# A minibinder against a bacterial Trm112 family protein, change by change

The target, a bacterial Trm112 family protein: MDKRLLDILCCPLTKAPLRTLSEPELAALNHTITAGEVHTHAGARVGQPIAAALITRDGHTIYRLDDDIPVMLADESIATAQLTDFPRP

The starting minibinder, 93 residues long: SLYKKVIKRLDEMYEEFLKEFSGSFKKFKKKLKEKASDEDDISVDELIEIAGNDKAALYFLLSKDANVLSKKDKEKVIKKAREVRREERKRNQ

Co-folded model of the target and the binder:
């Protein structure tokens, strides 16, 4: 992911700056997804591992990347509070 | 107008953030000018179509720094971009 392009994006809910979800963070997210325990903000269960994502720099909210499209939709956001063993900055 | 707002913001951001994507933005600006010709303006739907699959143009439209679209219109950009990518993959198979 190109950091220069990421720097101009922000969280649609809080306007917090975004960064790429790290490999350890992605692994923790996908581990919880595989256990069937991850839901989006709208309540839909996330049924498949995620290949890439963005996270607010405060570490609270994840947005998936879908074919390099930052899916910055509040309803599809994932709160990190629901994740098991999620690394904290 | 939306056209003038977009052009102004592209020019302002070019030197700091967008210079390495200059080819993409020159093409984007040219298409915008062609579309806006008579009224010096464009619709959100036309803007999305012009951005197409260009990642730099897409990220610019979604950016807080550019701030050229409402939150609702940015959501429209995201949904339409996903549809366009799905349709192009079907066509290119």

The site is built mainly from two stretches of the target. Near the N-terminus, a helix carrying R4, L5 and I8 runs into a loop at L9 and C10. Farther along, another loop presents the acidic D66, D67 and D68, then a hydrophobic run from I69 to L73, before a short helix begins at A74. The starting binder meets this surface chiefly with its fourth and fifth helices.

All structures and binding outcomes here come from a model, and none has been measured. Each trial changes one binder residue in the working design, meaning the best design so far.

## 1. Y59Q

Y59, on binder helix 4, rests against target L5, L9 and P70 and hydrogen-bonds to the backbone of target D68. The prediction for Y59Q is that it greatly reduces binding.

The variant cannot be placed reliably on the target, so there are no new contacts to read. A flexible, polar glutamine is probably a poor substitute for an aromatic ring on this hydrophobic patch. Y59 stays.

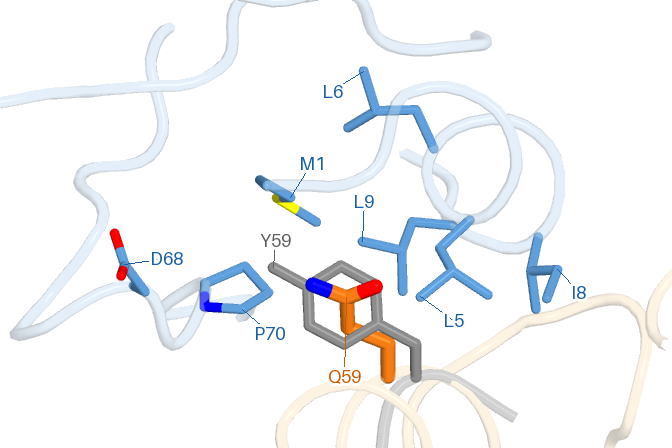
Y59Q, with the old side chain in gray, the new one in orange, and target residues including L5, L9, D68 and P70 in blue. Here and below, any dashes link polar atoms that lie close in one sampled model; the text counts only contacts that most of the models share.

## 2. K64L

K64, in the loop after binder helix 4, touches target C10 and shares a backbone hydrogen bond with target I8. K64L against the working design: a large predicted advantage to the variant.

The leucine itself makes no lasting contact, but the binder shifts on the target. Binder F21 gains target R4 and I8, and binder F25 also reaches I8, while binder K55, L58 and S63 release target D68, I69 and I8, respectively. The benefit seems to come indirectly, from this new seating. K64L is carried forward.

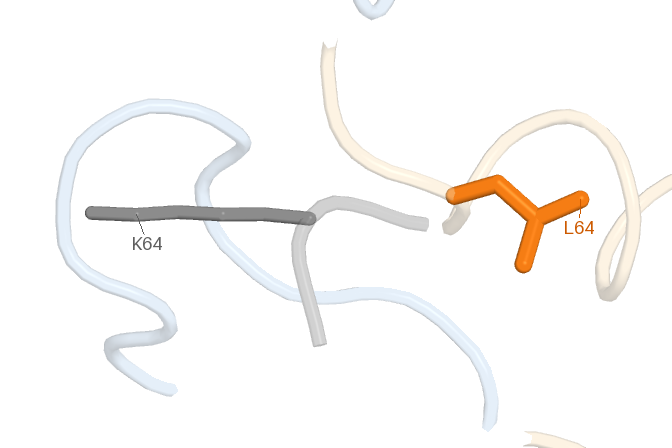
K64L, with the old binder laid onto the new pose and no target residue near enough to draw.

## 3. I78W

I78, on binder helix 5, lies against target V71 and L73. In predicted binding, I78W makes the binder inferior to the working design.

The tryptophan meets target D66 and I69 instead, and other contacts rearrange, with binder K71 moving from target D75 to L73 and E76. The ring is probably too bulky for the spot that isoleucine fills. I78 stays.

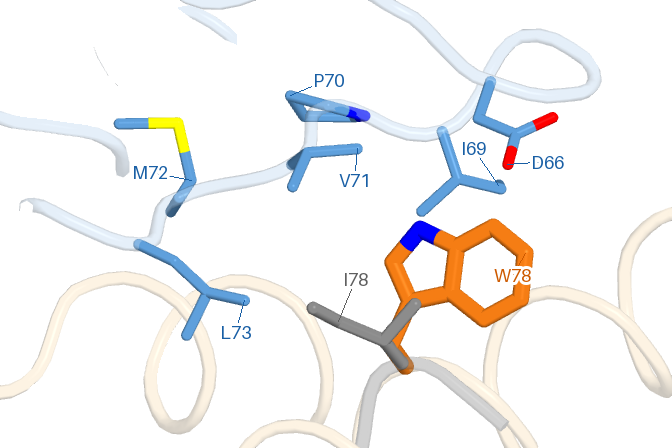
I78W among target D66, I69, V71 and L73.

## 4. E20D

E20, in a binder loop, leans on target R4 and forms a salt bridge with it. Of the working design and the E20D variant, neither is predicted to be the better binder.

The shorter aspartate still touches R4 but loses the salt bridge, which suggests that this charge pair contributes little. E20 is kept, as a tie leaves the working design unchanged.

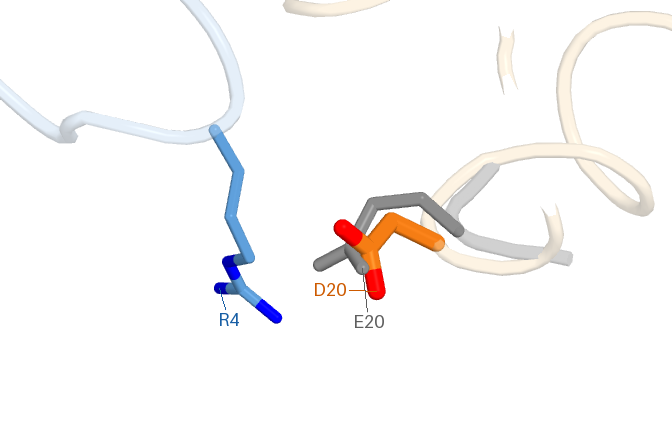
E20D beside target R4.

## 5. K71I

K71, on binder helix 5, forms a salt bridge with target D75. Where K71I is made, the modelled affinity is preserved.

Isoleucine touches D75 without pairing charges. Binder L62 also loses target P70, and binder K74 loses target M72 and L73. Neither the salt bridge nor these contacts appear essential. The change is set aside.

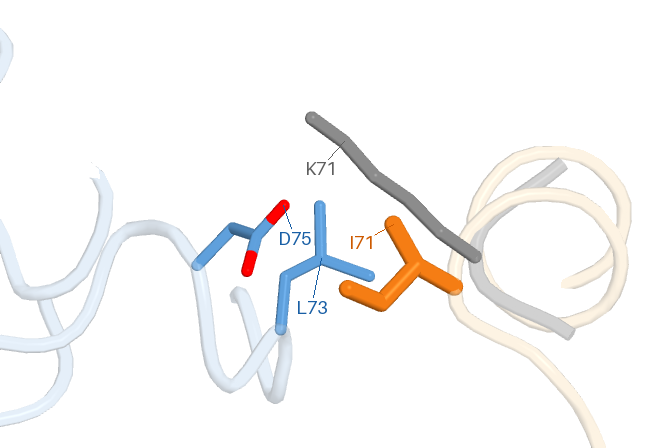
K71I with target L73 and D75.

## 6. F25M

F25, on binder helix 2, touches target I8. The predicted call on F25M is that it does essentially nothing to binding.

Methionine has no persistent hold on the target. With binder F21 also covering I8, the ring at position 25 may be redundant. The working design keeps F25.

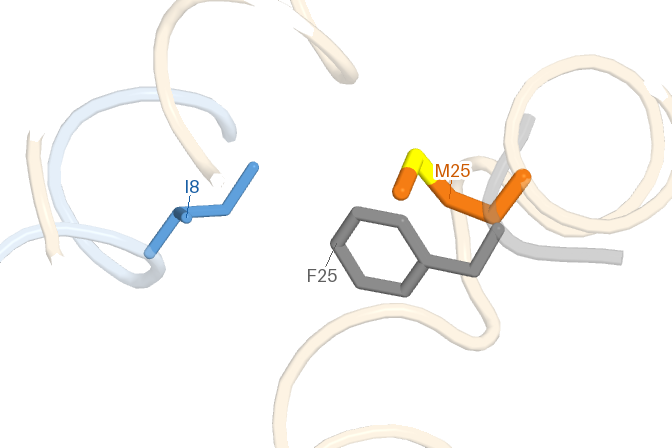
F25M near target I8.

## 7. E20W

This change puts a large aromatic ring in place of binder E20, the salt-bridge partner of target R4. E20W against the working design: a predicted tie.

Tryptophan lies against R4, as aromatic rings often do with arginine. Since glutamate, aspartate and tryptophan fare alike, the position seems tolerant in both size and charge. E20 remains.

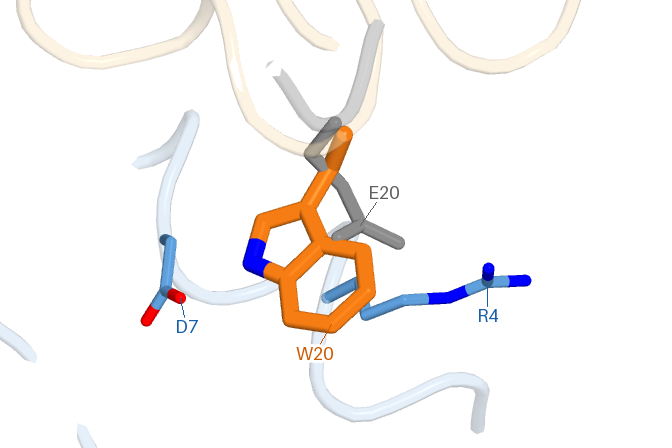
E20W with target R4 and D7.

## 8. K71E

Here the charge is reversed at binder K71, which pairs with target D75. In binding the target, K71E is expected to leave the binder on par with the working design.

Glutamate touches target L73 and A74 and hydrogen-bonds to the backbone of A74 and D75, but sits near the negative charge of D75. Elsewhere, binder L18 gains target I8, while binder L62 loses target P70 and binder K74 loses its hydrogen bond to target M72. Gains and costs may cancel. The change is not kept.

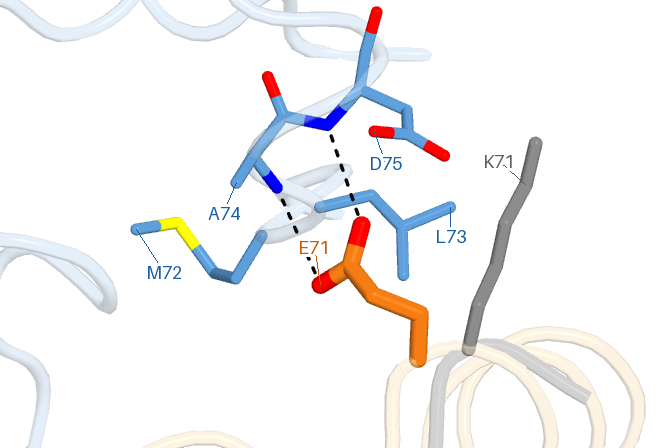
K71E alongside target M72, L73, A74 and D75.

## 9. F21W

F21, in a binder loop, covers R4, L5 and I8 on the target's N-terminal helix. Between the working design and the F21W variant, the prediction favors neither.

Tryptophan keeps those contacts and adds a hydrogen bond to the backbone of R4. Either ring seems to cover the patch adequately, and the new bond may only replace one made with water. F21 stays.

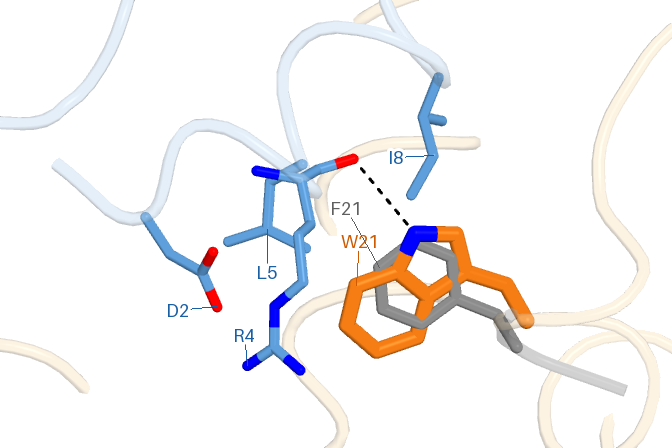
F21W against target D2, R4, L5 and I8.

## 10. R85H

R85, on binder helix 5, forms a salt bridge with target D67 and touches target I69. With R85H, the computed affinity holds about steady.

Histidine contacts target D68 and I69. Binder R89 also loses its bridge to D67, and binder L62 leaves target P70, but binder R82 picks up both D67 and I69. The neighboring arginines can apparently cover for one another. R85 is retained.

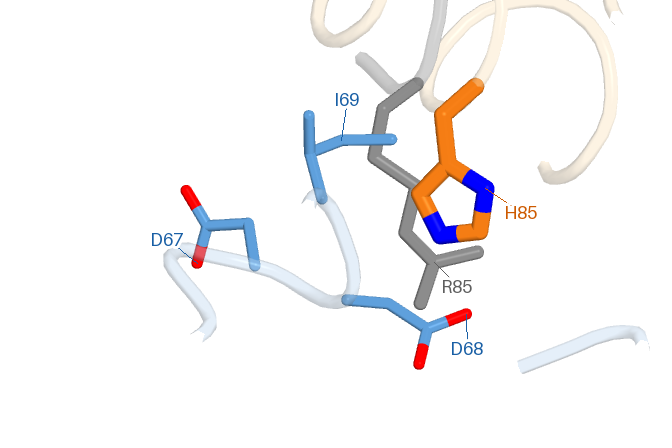
R85H with target D67, D68 and I69.

## 11. K71D

Binder K71, still paired with target D75, now becomes aspartate. The prediction for K71D is that it enhances binding.

Aspartate nestles against target L73, A74 and D75 and hydrogen-bonds to the backbone of the latter two, despite the like charge on D75. Binder S63 gains target I8 and binder A66 settles against target P12, while binder L62 and K74 lose the same contacts as with K71I.

Backbone NH groups at the start of a helix, as here, are good partners for a carboxylate. Yet glutamate makes similar bonds and only ties, as does simply removing the charge with isoleucine. The likely difference is length: aspartate may make these bonds with less flexibility to give up and a closer fit. K71D joins the working design.

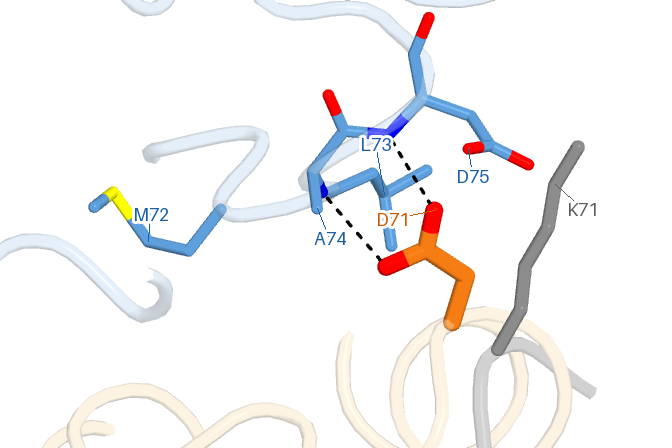
K71D alongside target M72, L73, A74 and D75.

## 12. E75K

Binder E75, on helix 5, touches target L73 and lies near the like-charged target E76. E75K against the working design: no predicted advantage to either.

Lysine keeps the L73 contact and removes the like-charge pairing, but forms no salt bridge, and binder S63 slips off target I8. Charge seems to matter little here, perhaps because water screens it. E75 stays.

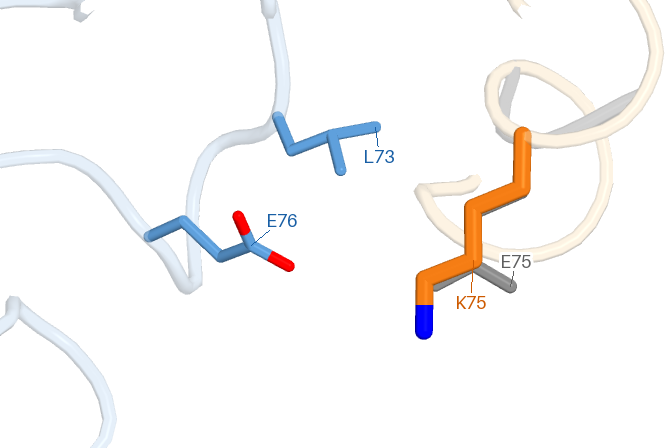
E75K near target L73 and E76.

## 13. F17K

F17, in the loop after binder helix 1, touches target D7. In modelled binding, F17K leaves the binder level with the working design.

Lysine finds no stable partner on the target, and binder S63 again loses target I8. A phenyl ring against an aspartate probably offers little to begin with. The change is not adopted.

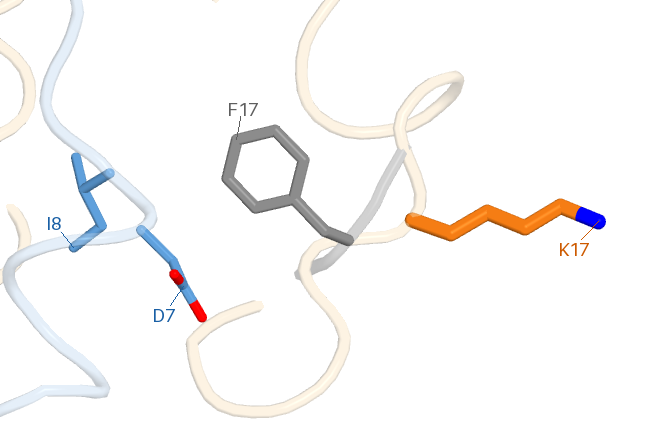
F17K with target D7 and I8.

## 14. S63V

S63, on binder helix 4, sits against target I8 and L9. Of the working design and the S63V variant, the better predicted binder is the working design, by a wide margin.

Valine touches target L9 and C10, and binder A66 loses both its backbone hydrogen bond and its packing with target P12. The I8 contact disappears harmlessly in the previous two trials, so its loss is an unlikely explanation. More probably, the branched side chain crowds a tight spot and pries the adjoining loop away from P12. S63 stays.

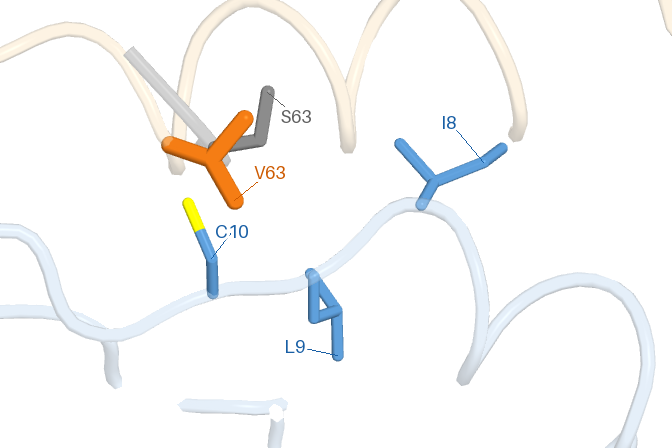
S63V among target I8, L9 and C10.

## 15. K74R

K74, on binder helix 5, only grazes target P12, M72 and L73. Where K74R is made, the predicted affinity is about the same.

Arginine makes firmer contact with P12 and L73. Binder D65 gains a salt bridge to target K15 and binder R82 reaches target I69, while binder S63 loses target L9. The contacts do not explain why these additions bring no gain. K74 remains.

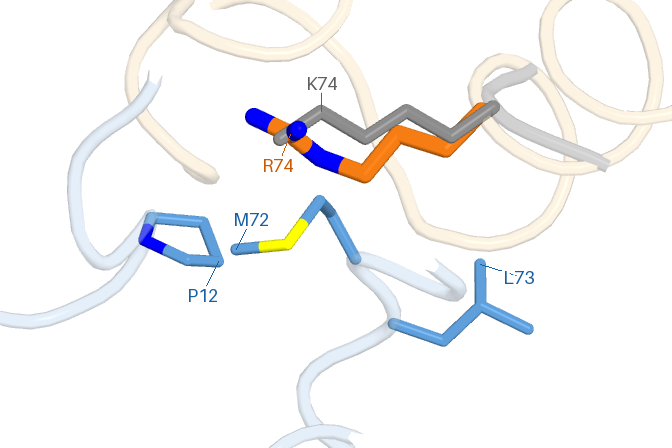
K74R with target P12, M72 and L73.

## 16. Y59F

In the working design, binder Y59 now touches target M1, L5, I8, L9 and P70, without its initial hydrogen bond to target D68. The predicted call on Y59F is no real change in binding.

Phenylalanine keeps all these contacts, while binder L62 and R85 add packing against target P70 and D67, respectively. Together with Y59Q, tested before the binder shifted, this suggests that the ring matters and the hydroxyl is dispensable. Y59 is kept.

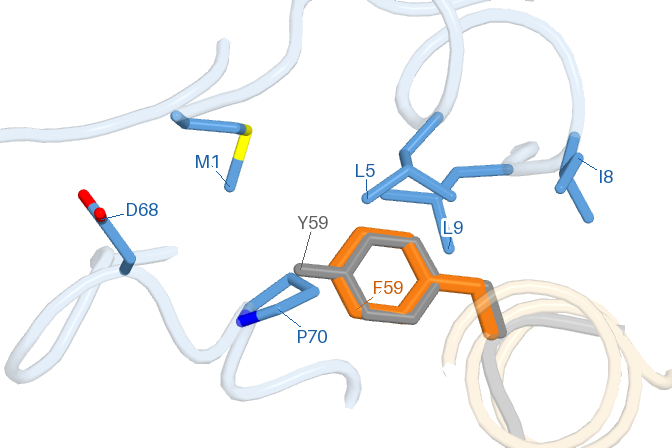
Y59F surrounded by target M1, L5, I8, L9, D68 and P70.

## The final design

The best design of the series is K64L + K71D, which has a confidently modelled interface and is predicted to bind far better than the start.

Its sequence: SLYKKVIKRLDEMYEEFLKEFSGSFKKFKKKLKEKASDEDDISVDELIEIAGNDKAALYFLLSLDANVLSDKDKEKVIKKAREVRREERKRNQ

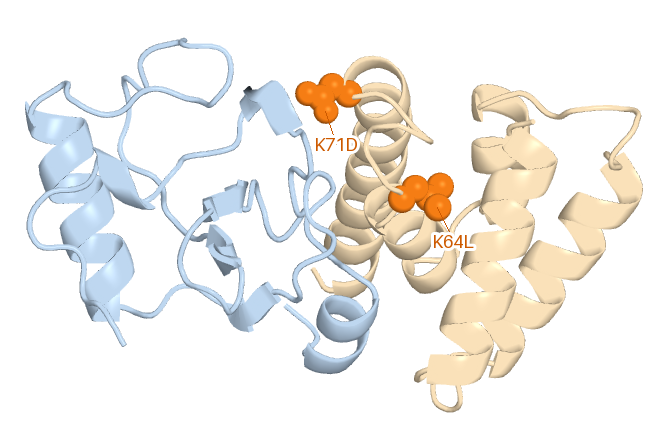
The whole final complex, with the target in pale blue, the binder in pale orange, and the side chains that differ from the start as orange spheres.

## What this target wants from a binder

The predictions favor a close fit over the target's hydrophobic surface. That means an aromatic ring, tyrosine or phenylalanine, at binder position 59 against target L5, I8, L9 and P70, and a compact hydrophobic side chain such as isoleucine at 78 against target V71 and L73. They also favor a small serine at 63, which appears to let binder A66 reach target P12.

At binder position 64, leucine is strongly preferred to lysine, apparently for its effect on how the binder sits. At 71, aspartate does best of the residues tried, bonding to the backbone of target A74 and D75.

The remaining positions tested look more forgiving. Binder position 21 accepts phenylalanine or tryptophan, and the arginines at 82, 85 and 89 seem to share the work of pairing with target D66 and D67. The changes tried at binder positions 17, 20, 25, 74 and 75 leave predicted binding about the same.

The predictions argue against trading the ring at 59 for a polar side chain, placing a branched residue at 63, or putting a bulky ring at 78. They also give little reason to pursue an extra salt bridge or hydrogen bond for its own sake, since several come and go without effect.